The target was dihydroneopterin aldolase from Bacteroidota: MGKLLLEGMEFRAPVGVLQKEKLFGSRLMINVIVSGKGINGQNDYLADTIDYSIIYSIVKKCVMQPANLMEYVANNIINEIKKEFGNKLETINVQIKKINPPLDGVVESSGVEINWDADMLL

The starting binder was a 126-residue nanobody: EVQLVESGGGLVQAGDSLRLSCTASGRTSNIFLMAWFRQAPGKEREFVSVINPRFGAADYADSVRGRFSISADSAKNTVYLQMNSLKPEDTAVYYCAVIRSPSDGDPASPSYWDHWGQGTQVTVSS

Co-folded model of the target and the binder:
């Protein structure tokens, strides 16, 4: 089972509860890792795999929508990836970090990591 | 170089509405924030409103919150100030301002802003 990694995506985006985060934007770093059976290199054929350029477009669209919570953004990214690639997917991992978050101390980043697994039905 | 031209000022009666426009021309790429300030006779220039035209997020001075509304049309490089329920205390020259990059400091301070328009007079009679 192969994994596609799209890491270190940087954005200035309207994500956070504070007015200054909405107005100035937060510096975000986003990592997305997906797995699926089509990521195996059996054929040199783009239609057989997951196109990371589409994943980047989904991430960019989702992160630029105003939101209070990073986990809400992460869930939107997961849902849009699921809509696009459907049953080609086995897992999705989304990590979002806010760089130099607005805390009253020096913190390099705060973040969330959200996982989805096709086999984790409830 | 960016140039800012305000328009829409005039004489109105208390309770009336007025809409100001500010159009940016010249080098308008990478405008980060746009704002309205005002200056009454004998007073310092005071913050009215700010908008991030890319995100649409806005903020207001307490004295105008609920009465004024700032909006932007990025395709026209224009910001608007809709002023409702005008009071004689709103009488001032209204200035548009821009800043081109994120900066530390207080957007309510006039010194935060890089470029200013020439202003448009708003007069509210009682």
């Amino acid at each position: 089972m192969g994994k596609l990694l799209l890491e270190g995506m940087e954005f200035r985006a309207p994500v956070g509860v504070l007015q200054k985060e909405k107005l100035f934007g937060s510096r975000l770093m986003i990592n997305v890792i997906v797995s699926g059976k089509g990521i195996n290199g059996q054929n040199d054929y783009l239609a057989d795999t997951i196109d990371y350029s589409i994943i980047y477009s989904i991430v960019k669209k989702c992160v630029m929508q105003p939101a209070n919570l990073m986990e809400y953004v992460a869930n939107n990214i997961i849902n849009e990836i699921k809509k696009e690639f459907g049953n080609k997917l086995e897992t999705i991992n989304v990590q979002i970090k806010k760089i130099n978050p607005p805390l009253d101390g020096v913190v390099e980043s705060s973040g969330v990591e959200i996982n989805w697994d096709a086999d984790m039905l409830l | 170089e960016v140039q800012l031209v305000e328009s829409g000022g005039g004489l109105v009666q208390a309770g009336d509405s007025l809409r100001l426009s500010c159009t940016a021309s010249g080098r308008t790429s990478n405008i980060f924030l746009m704002a309205w300030f005002r200056q009454a006779p004998g007073k310092e220039r005071e913050f009215v409103s700010v908008i991030n035209p890319r995100f649409g997020a806005a903020d207001y001075a307490d004295s105008v919150r609920g009465r004024f509304s700032i909006s932007a049309d990025s395709a026209k490089n224009t910001v608007y100030l809709q002023m409702n329920s005008l009071k004689p205390e709103d009488t001032a020259v209204y200035y548009c301002a821009v800043i081109r990059s994120p900066s530390d400091g207080d957007p309510a301070s006039p010194s935060y802003w890089d470029h200013w328009g020439q202003g448009t007079q708003v007069t509210v009679s009682s």

The site centred on target Q19, K22, L23 and F24, all in helix, flanked by target A13 in a strand, P14 and G25 in loops, and helical M64. Binder F32, L33 and P107 surrounded target F24, while binder L33, V50 and N52 met target L23, whose backbone also formed a hydrogen bond with N52.

All structures and binding outcomes were computational estimates, and none was measured. Numbering is sequential along each chain rather than by an antibody scheme, and residues belong to the binder unless marked as the target's.

## Mutant 1: F55L+A58M

Both changes lay in CDR2, where F55 rested against target A13, P14 and G25 and the A58 backbone hydrogen-bonded to target Q19. The mutant was predicted to bind worse than the starting design, which remained the current lead.

M58 kept the hydrogen bond, but the binder shifted, placing L55 against target K22, P66 and A67. N30 and F32 gained contacts, while V50 lost its packing and N52 its hydrogen bond with target L23. Removing the ring may have loosened the original pose, although the two changes were not separated.

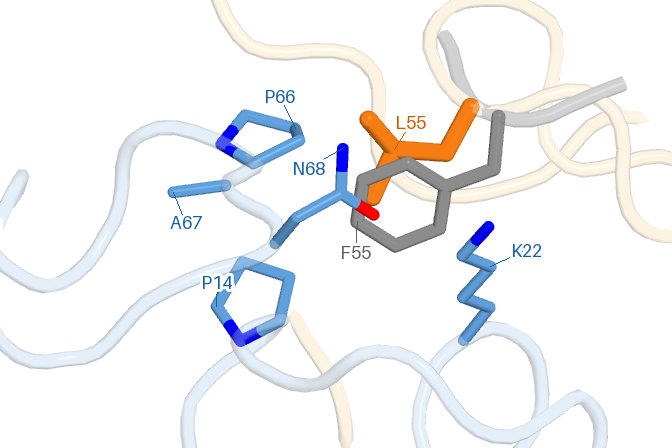
F55L is shown near target K22, P66 and A67, with the old binder laid onto the new pose, the old side chain gray, the new one orange and target residues blue. Here and below, any dashes link polar atoms that lie close in one sampled model; the text counts only contacts that most of the models share.

## Mutant 2: F55N

F55N put a small amide in place of the ring that touched target A13, P14 and G25. Predicted affinity fell sharply, and the change was dropped. The binder could not be placed reliably, suggesting that this patch needed a large nonpolar partner.

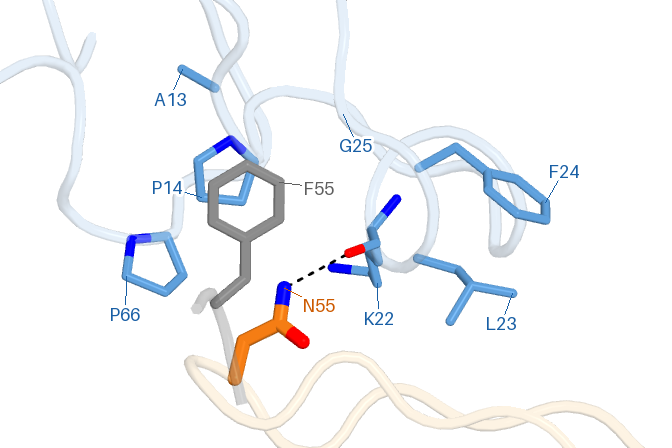
F55N is shown with target A13, P14 and G25.

## Mutant 3: F55L+D59N

Leucine again replaced the ring on target A13, P14 and G25, while D59N neutralized a CDR2 residue that grazed target Q19. The pair scored far below the current lead. No dependable pose emerged. The change shared with mutant 1 cast suspicion on F55L, without excluding a cost from D59N.

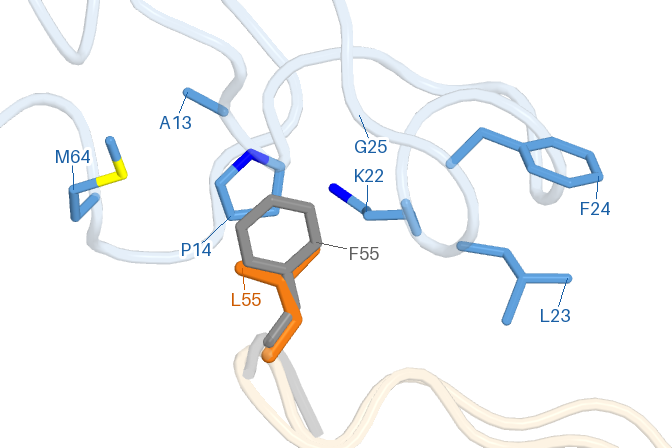
F55L is shown near target A13, P14 and G25, with the mutant laid onto the earlier design's pose.

## Mutant 4: F32I

In CDR1, F32I exchanged the ring lying against target F24 for a branched aliphatic side chain. This mutant was predicted to bind much more weakly and was set aside. Its placement was uncertain, but since isoleucine is also hydrophobic, the ring's size or flat face probably mattered.

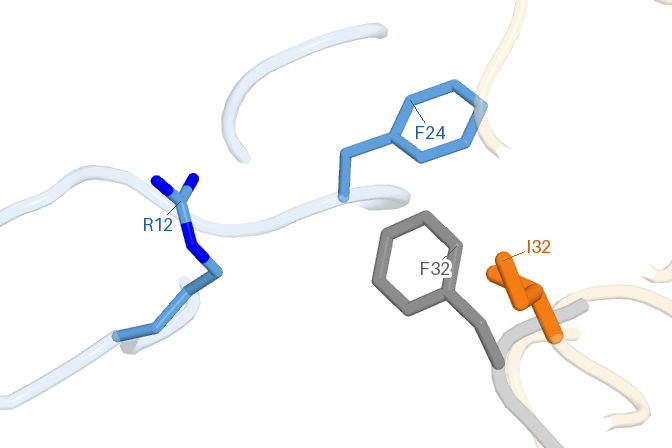
F32I is shown with target R12 and F24.

## Mutant 5: A58P+D104E

A58P constrained the backbone that hydrogen-bonded to target Q19, and D104E lengthened a CDR3 side chain with no lasting target contact. Together they were predicted to diminish binding greatly, leaving the starting design in place. Without a reliable pose, contacts could not explain the loss or assign it to either change.

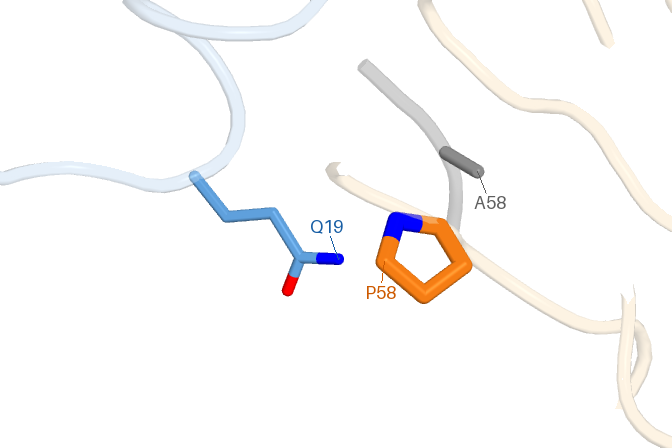
A58P is shown with target Q19.

## Mutant 6: P102Y

P102Y introduced an aromatic ring in CDR3, where proline only brushed target R12. The mutant was predicted to bind better and became the current lead.

Y102 lay against both target R12 and F24. Tyrosine can stack with an arginine or another ring, so its longer reach probably enlarged the existing cluster around target F24.

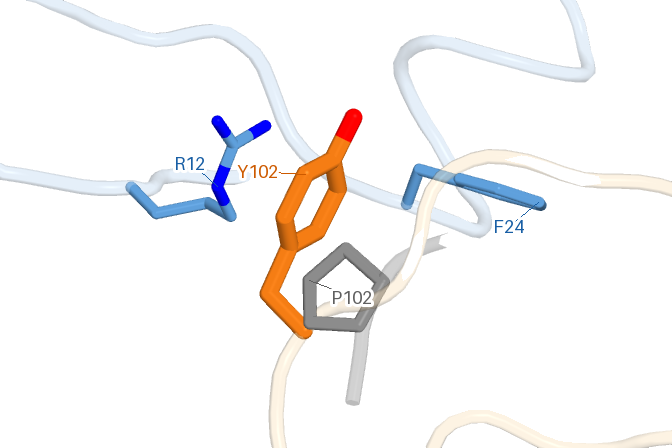
P102Y is shown with target R12 and F24.

## Mutant 7: A57V+S101G

A57V enlarged a CDR2 residue touching target K22, while S101G removed a CDR3 side chain that made no consistent contact. Predicted affinity rose, and both changes joined P102Y in the current lead.

V57 reached target L23 as well as K22. Elsewhere, D104 formed a salt bridge with target K20, and Y112 settled against target F24. Valine may have filled spare room while glycine let CDR3 adjust, but neither was tested alone.

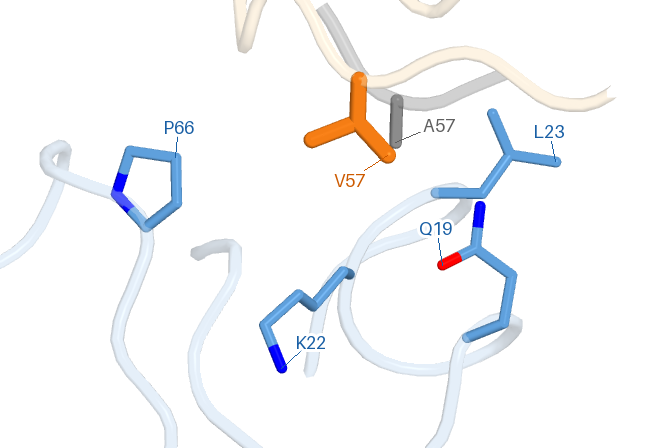
A57V is shown with target Q19, K22, L23 and P66.

## Mutant 8: I99V+D104L

I99V shortened a CDR3 residue without stable target contacts, and D104L removed the charge paired with target K20. The mutant scored about level with the current lead and was not kept.

V99 still made no regular contact, L104 met target F24, and V57 gained target P66, while N52 lost its packing against target L23. New nonpolar contacts may have offset the missing salt bridge, or the bridge may have contributed little.

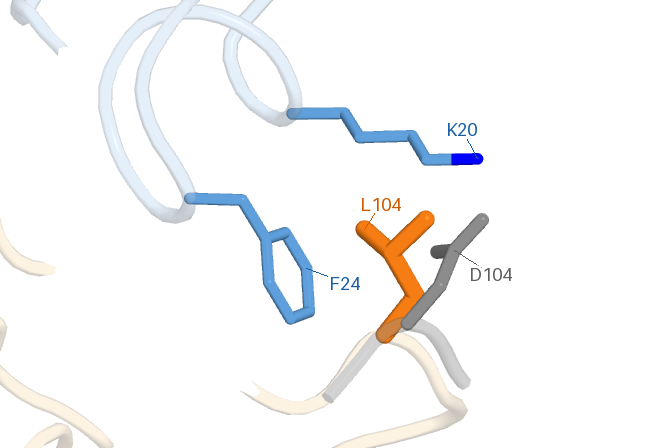
D104L is shown with target K20 and F24.

## Mutant 9: F55W+Y112V

F55W enlarged the ring on target A13, P14 and G25, and Y112V removed a CDR3 ring from target F24. The combination was predicted to bind far worse and was discarded.

W55 added contacts with target R12, K22 and F24, but V112 no longer engaged the target. The D104 salt bridge disappeared, as did the packing of N52 on target L23 and R54 on target M64. Tryptophan may have crowded its neighbours, though its effect could not be separated from the loss of Y112.

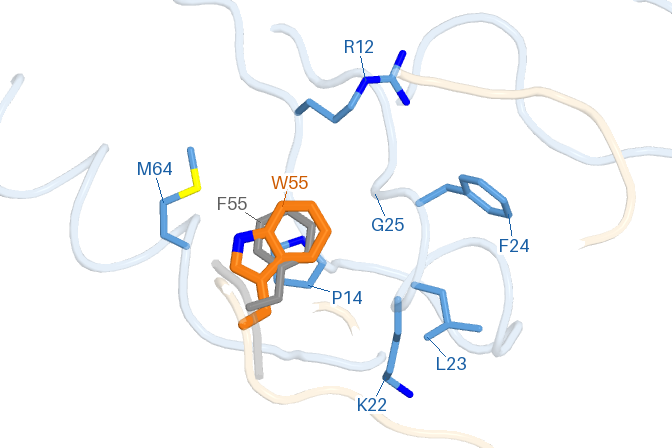
F55W is shown with target R12, P14, K22, F24 and G25.

## Mutant 10: R54E+A58P

R54E reversed a CDR2 charge that lay against target M64 and near target K60. A58P altered the residue hydrogen-bonded to target Q19. The pair was predicted to boost binding, and both were carried into the current lead.

E54 only grazed target M64, and V57 gained target P66. P58 kept the backbone hydrogen bond, presumably through its carbonyl, since proline has no amide hydrogen. Relief of repulsion from target K60 was a plausible cause, as was a stiffer loop. Proline was evidently tolerated here, so the result for mutant 5 may have reflected D104E or the different surrounding sequence.

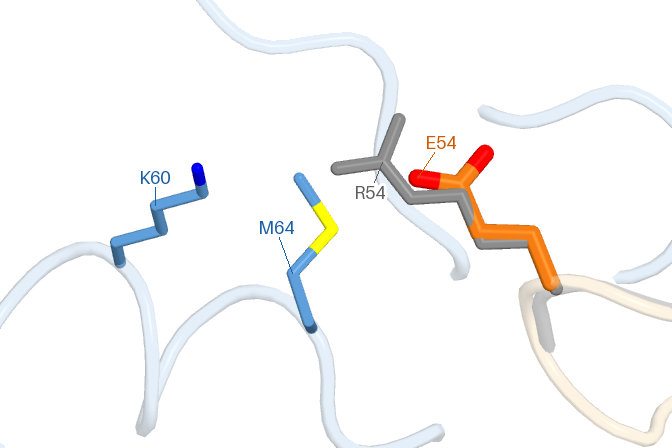
R54E is shown with target K60 and M64.

## Mutant 11: V50I+D59T

V50I added bulk against target L23, and D59T replaced an aspartate that now rested on target Q19. The mutant scored below the current lead, which was retained.

I50 still met target L23, but V57 lost that contact, and T59 only skimmed target Q19 and L23. Either crowding around the target's leucine or poorer contact with its glutamine could have been responsible.

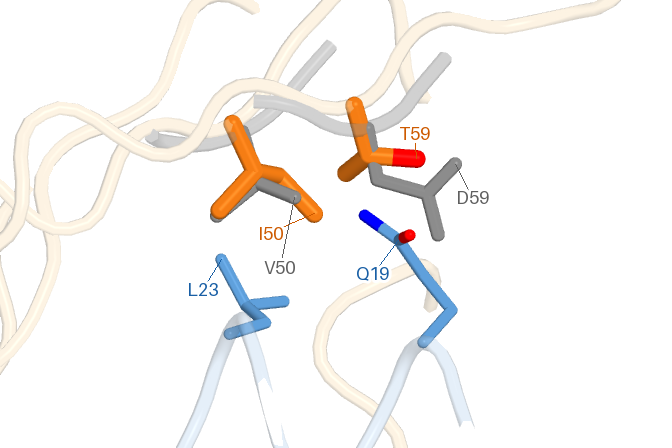
V50I+D59T is shown with target Q19 and L23.

## Mutant 12: F55N+P107L

F55N replaced a ring that by now spanned target R12, A13, P14, G25 and M64, while P107L changed a CDR3 contact with target F24. Predicted affinity fell steeply, and neither change was kept.

N55 retained only target P14 from that patch and hydrogen-bonded to the backbone of target K22. L107 stayed on target F24, but Y112 left it, and N52 lost its packing on target L23. In line with mutant 2, the missing ring probably cost more than a hydrogen bond could repay.

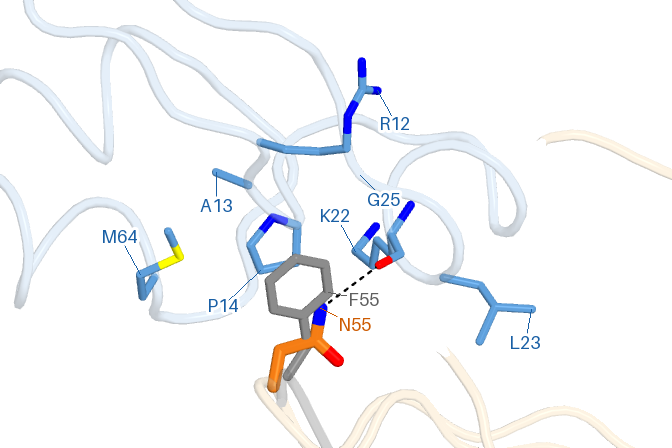
F55N is shown with target R12, A13, P14, K22, G25 and M64.

## Mutant 13: P107I

P107I substituted a branched side chain for the proline touching target F24. Predicted binding was essentially unchanged, and the current lead stood.

I107 preserved the contact. D104 also reached target F24, while L33 and Y112 lost it, suggesting that the cluster could rearrange around another nonpolar residue without net benefit.

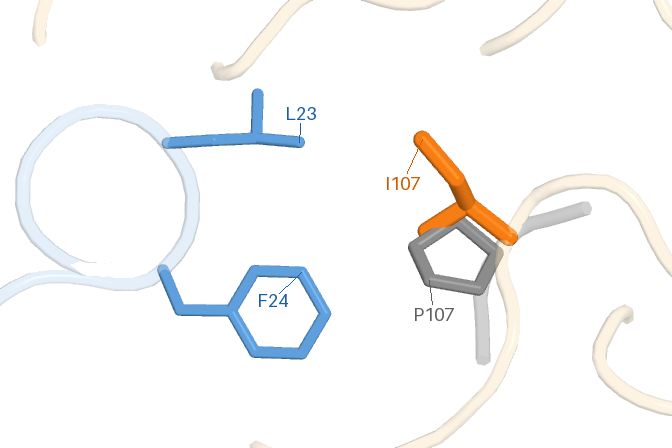
P107I is shown with target L23 and F24.

## Mutant 14: Y112V

Y112V, this time alone, removed one of the rings against target F24. The mutant was predicted to bind more weakly and was not adopted.

V112 made no lasting contact. Y102 also lost target F24, and D104 moved onto that ring, giving up its salt bridge with target K20. Y112 therefore appeared to help organize CDR3 as well as touch the target.

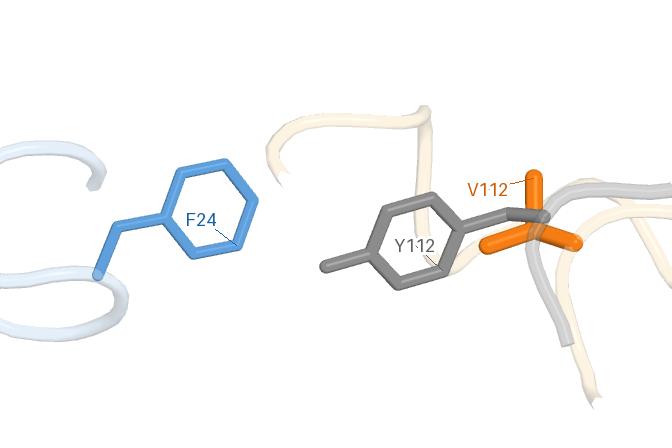
Y112V is shown with target F24.

## Mutant 15: F55L+G105L

F55L reduced the side chain covering target R12, A13, P14, G25 and M64. G105L added bulk to a CDR3 residue whose backbone hydrogen-bonded to target K20. The changes were predicted to diminish binding and were dropped.

L55 kept only target A13 and P14, while L105 lost the hydrogen bond and merely brushed target F24. The D104 salt bridge vanished, V57 left target P66, and Y102 left target R12. Reduced coverage at 55 and a disturbed CDR3 may both have contributed.

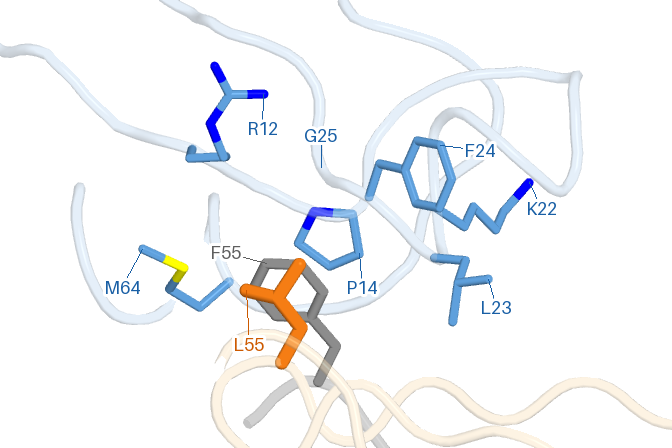
F55L is shown with target R12, P14, G25 and M64.

## Final design and target preferences

The best design was mutant 10, carrying R54E+A57V+A58P+S101G+P102Y. It had a confidently modelled interface and was predicted to bind far more tightly than the start.

Its sequence was: EVQLVESGGGLVQAGDSLRLSCTASGRTSNIFLMAWFRQAPGKEREFVSVINPEFGVPDYADSVRGRFSISADSAKNTVYLQMNSLKPEDTAVYYCAVIRGYSDGDPASPSYWDHWGQGTQVTVSS

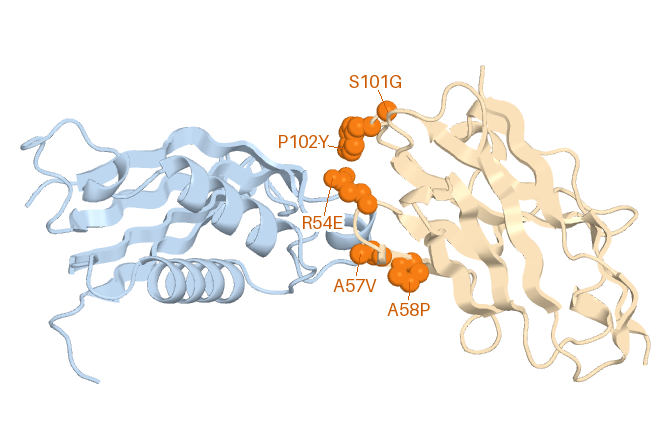
The final complex is shown with the target pale blue, the binder pale orange and side chains that differ from the start as orange spheres.

The predictions favored aromatic residues at 32, 102 and 112 around target F24, supported by proline or isoleucine at 107, and phenylalanine at 55 over target A13, P14 and G25. Aliphatic L33, V50 and V57 enclosed target L23, with N52 holding its backbone. At the edges, the favored design placed P58 and D59 against target Q19 and an acidic residue at 54, where arginine had approached target K60. It also had glycine at 101, and D104 and G105 against target K20, although the salt bridge appeared replaceable.

The predictions argued against trading the rings at 32 or 112 for branched side chains, and every mutant with leucine, asparagine or tryptophan at 55 scored lower. Extra bulk at 50 or 105, glutamate at 104 and replacement of D59 were also disfavored, though each was tested only alongside another change.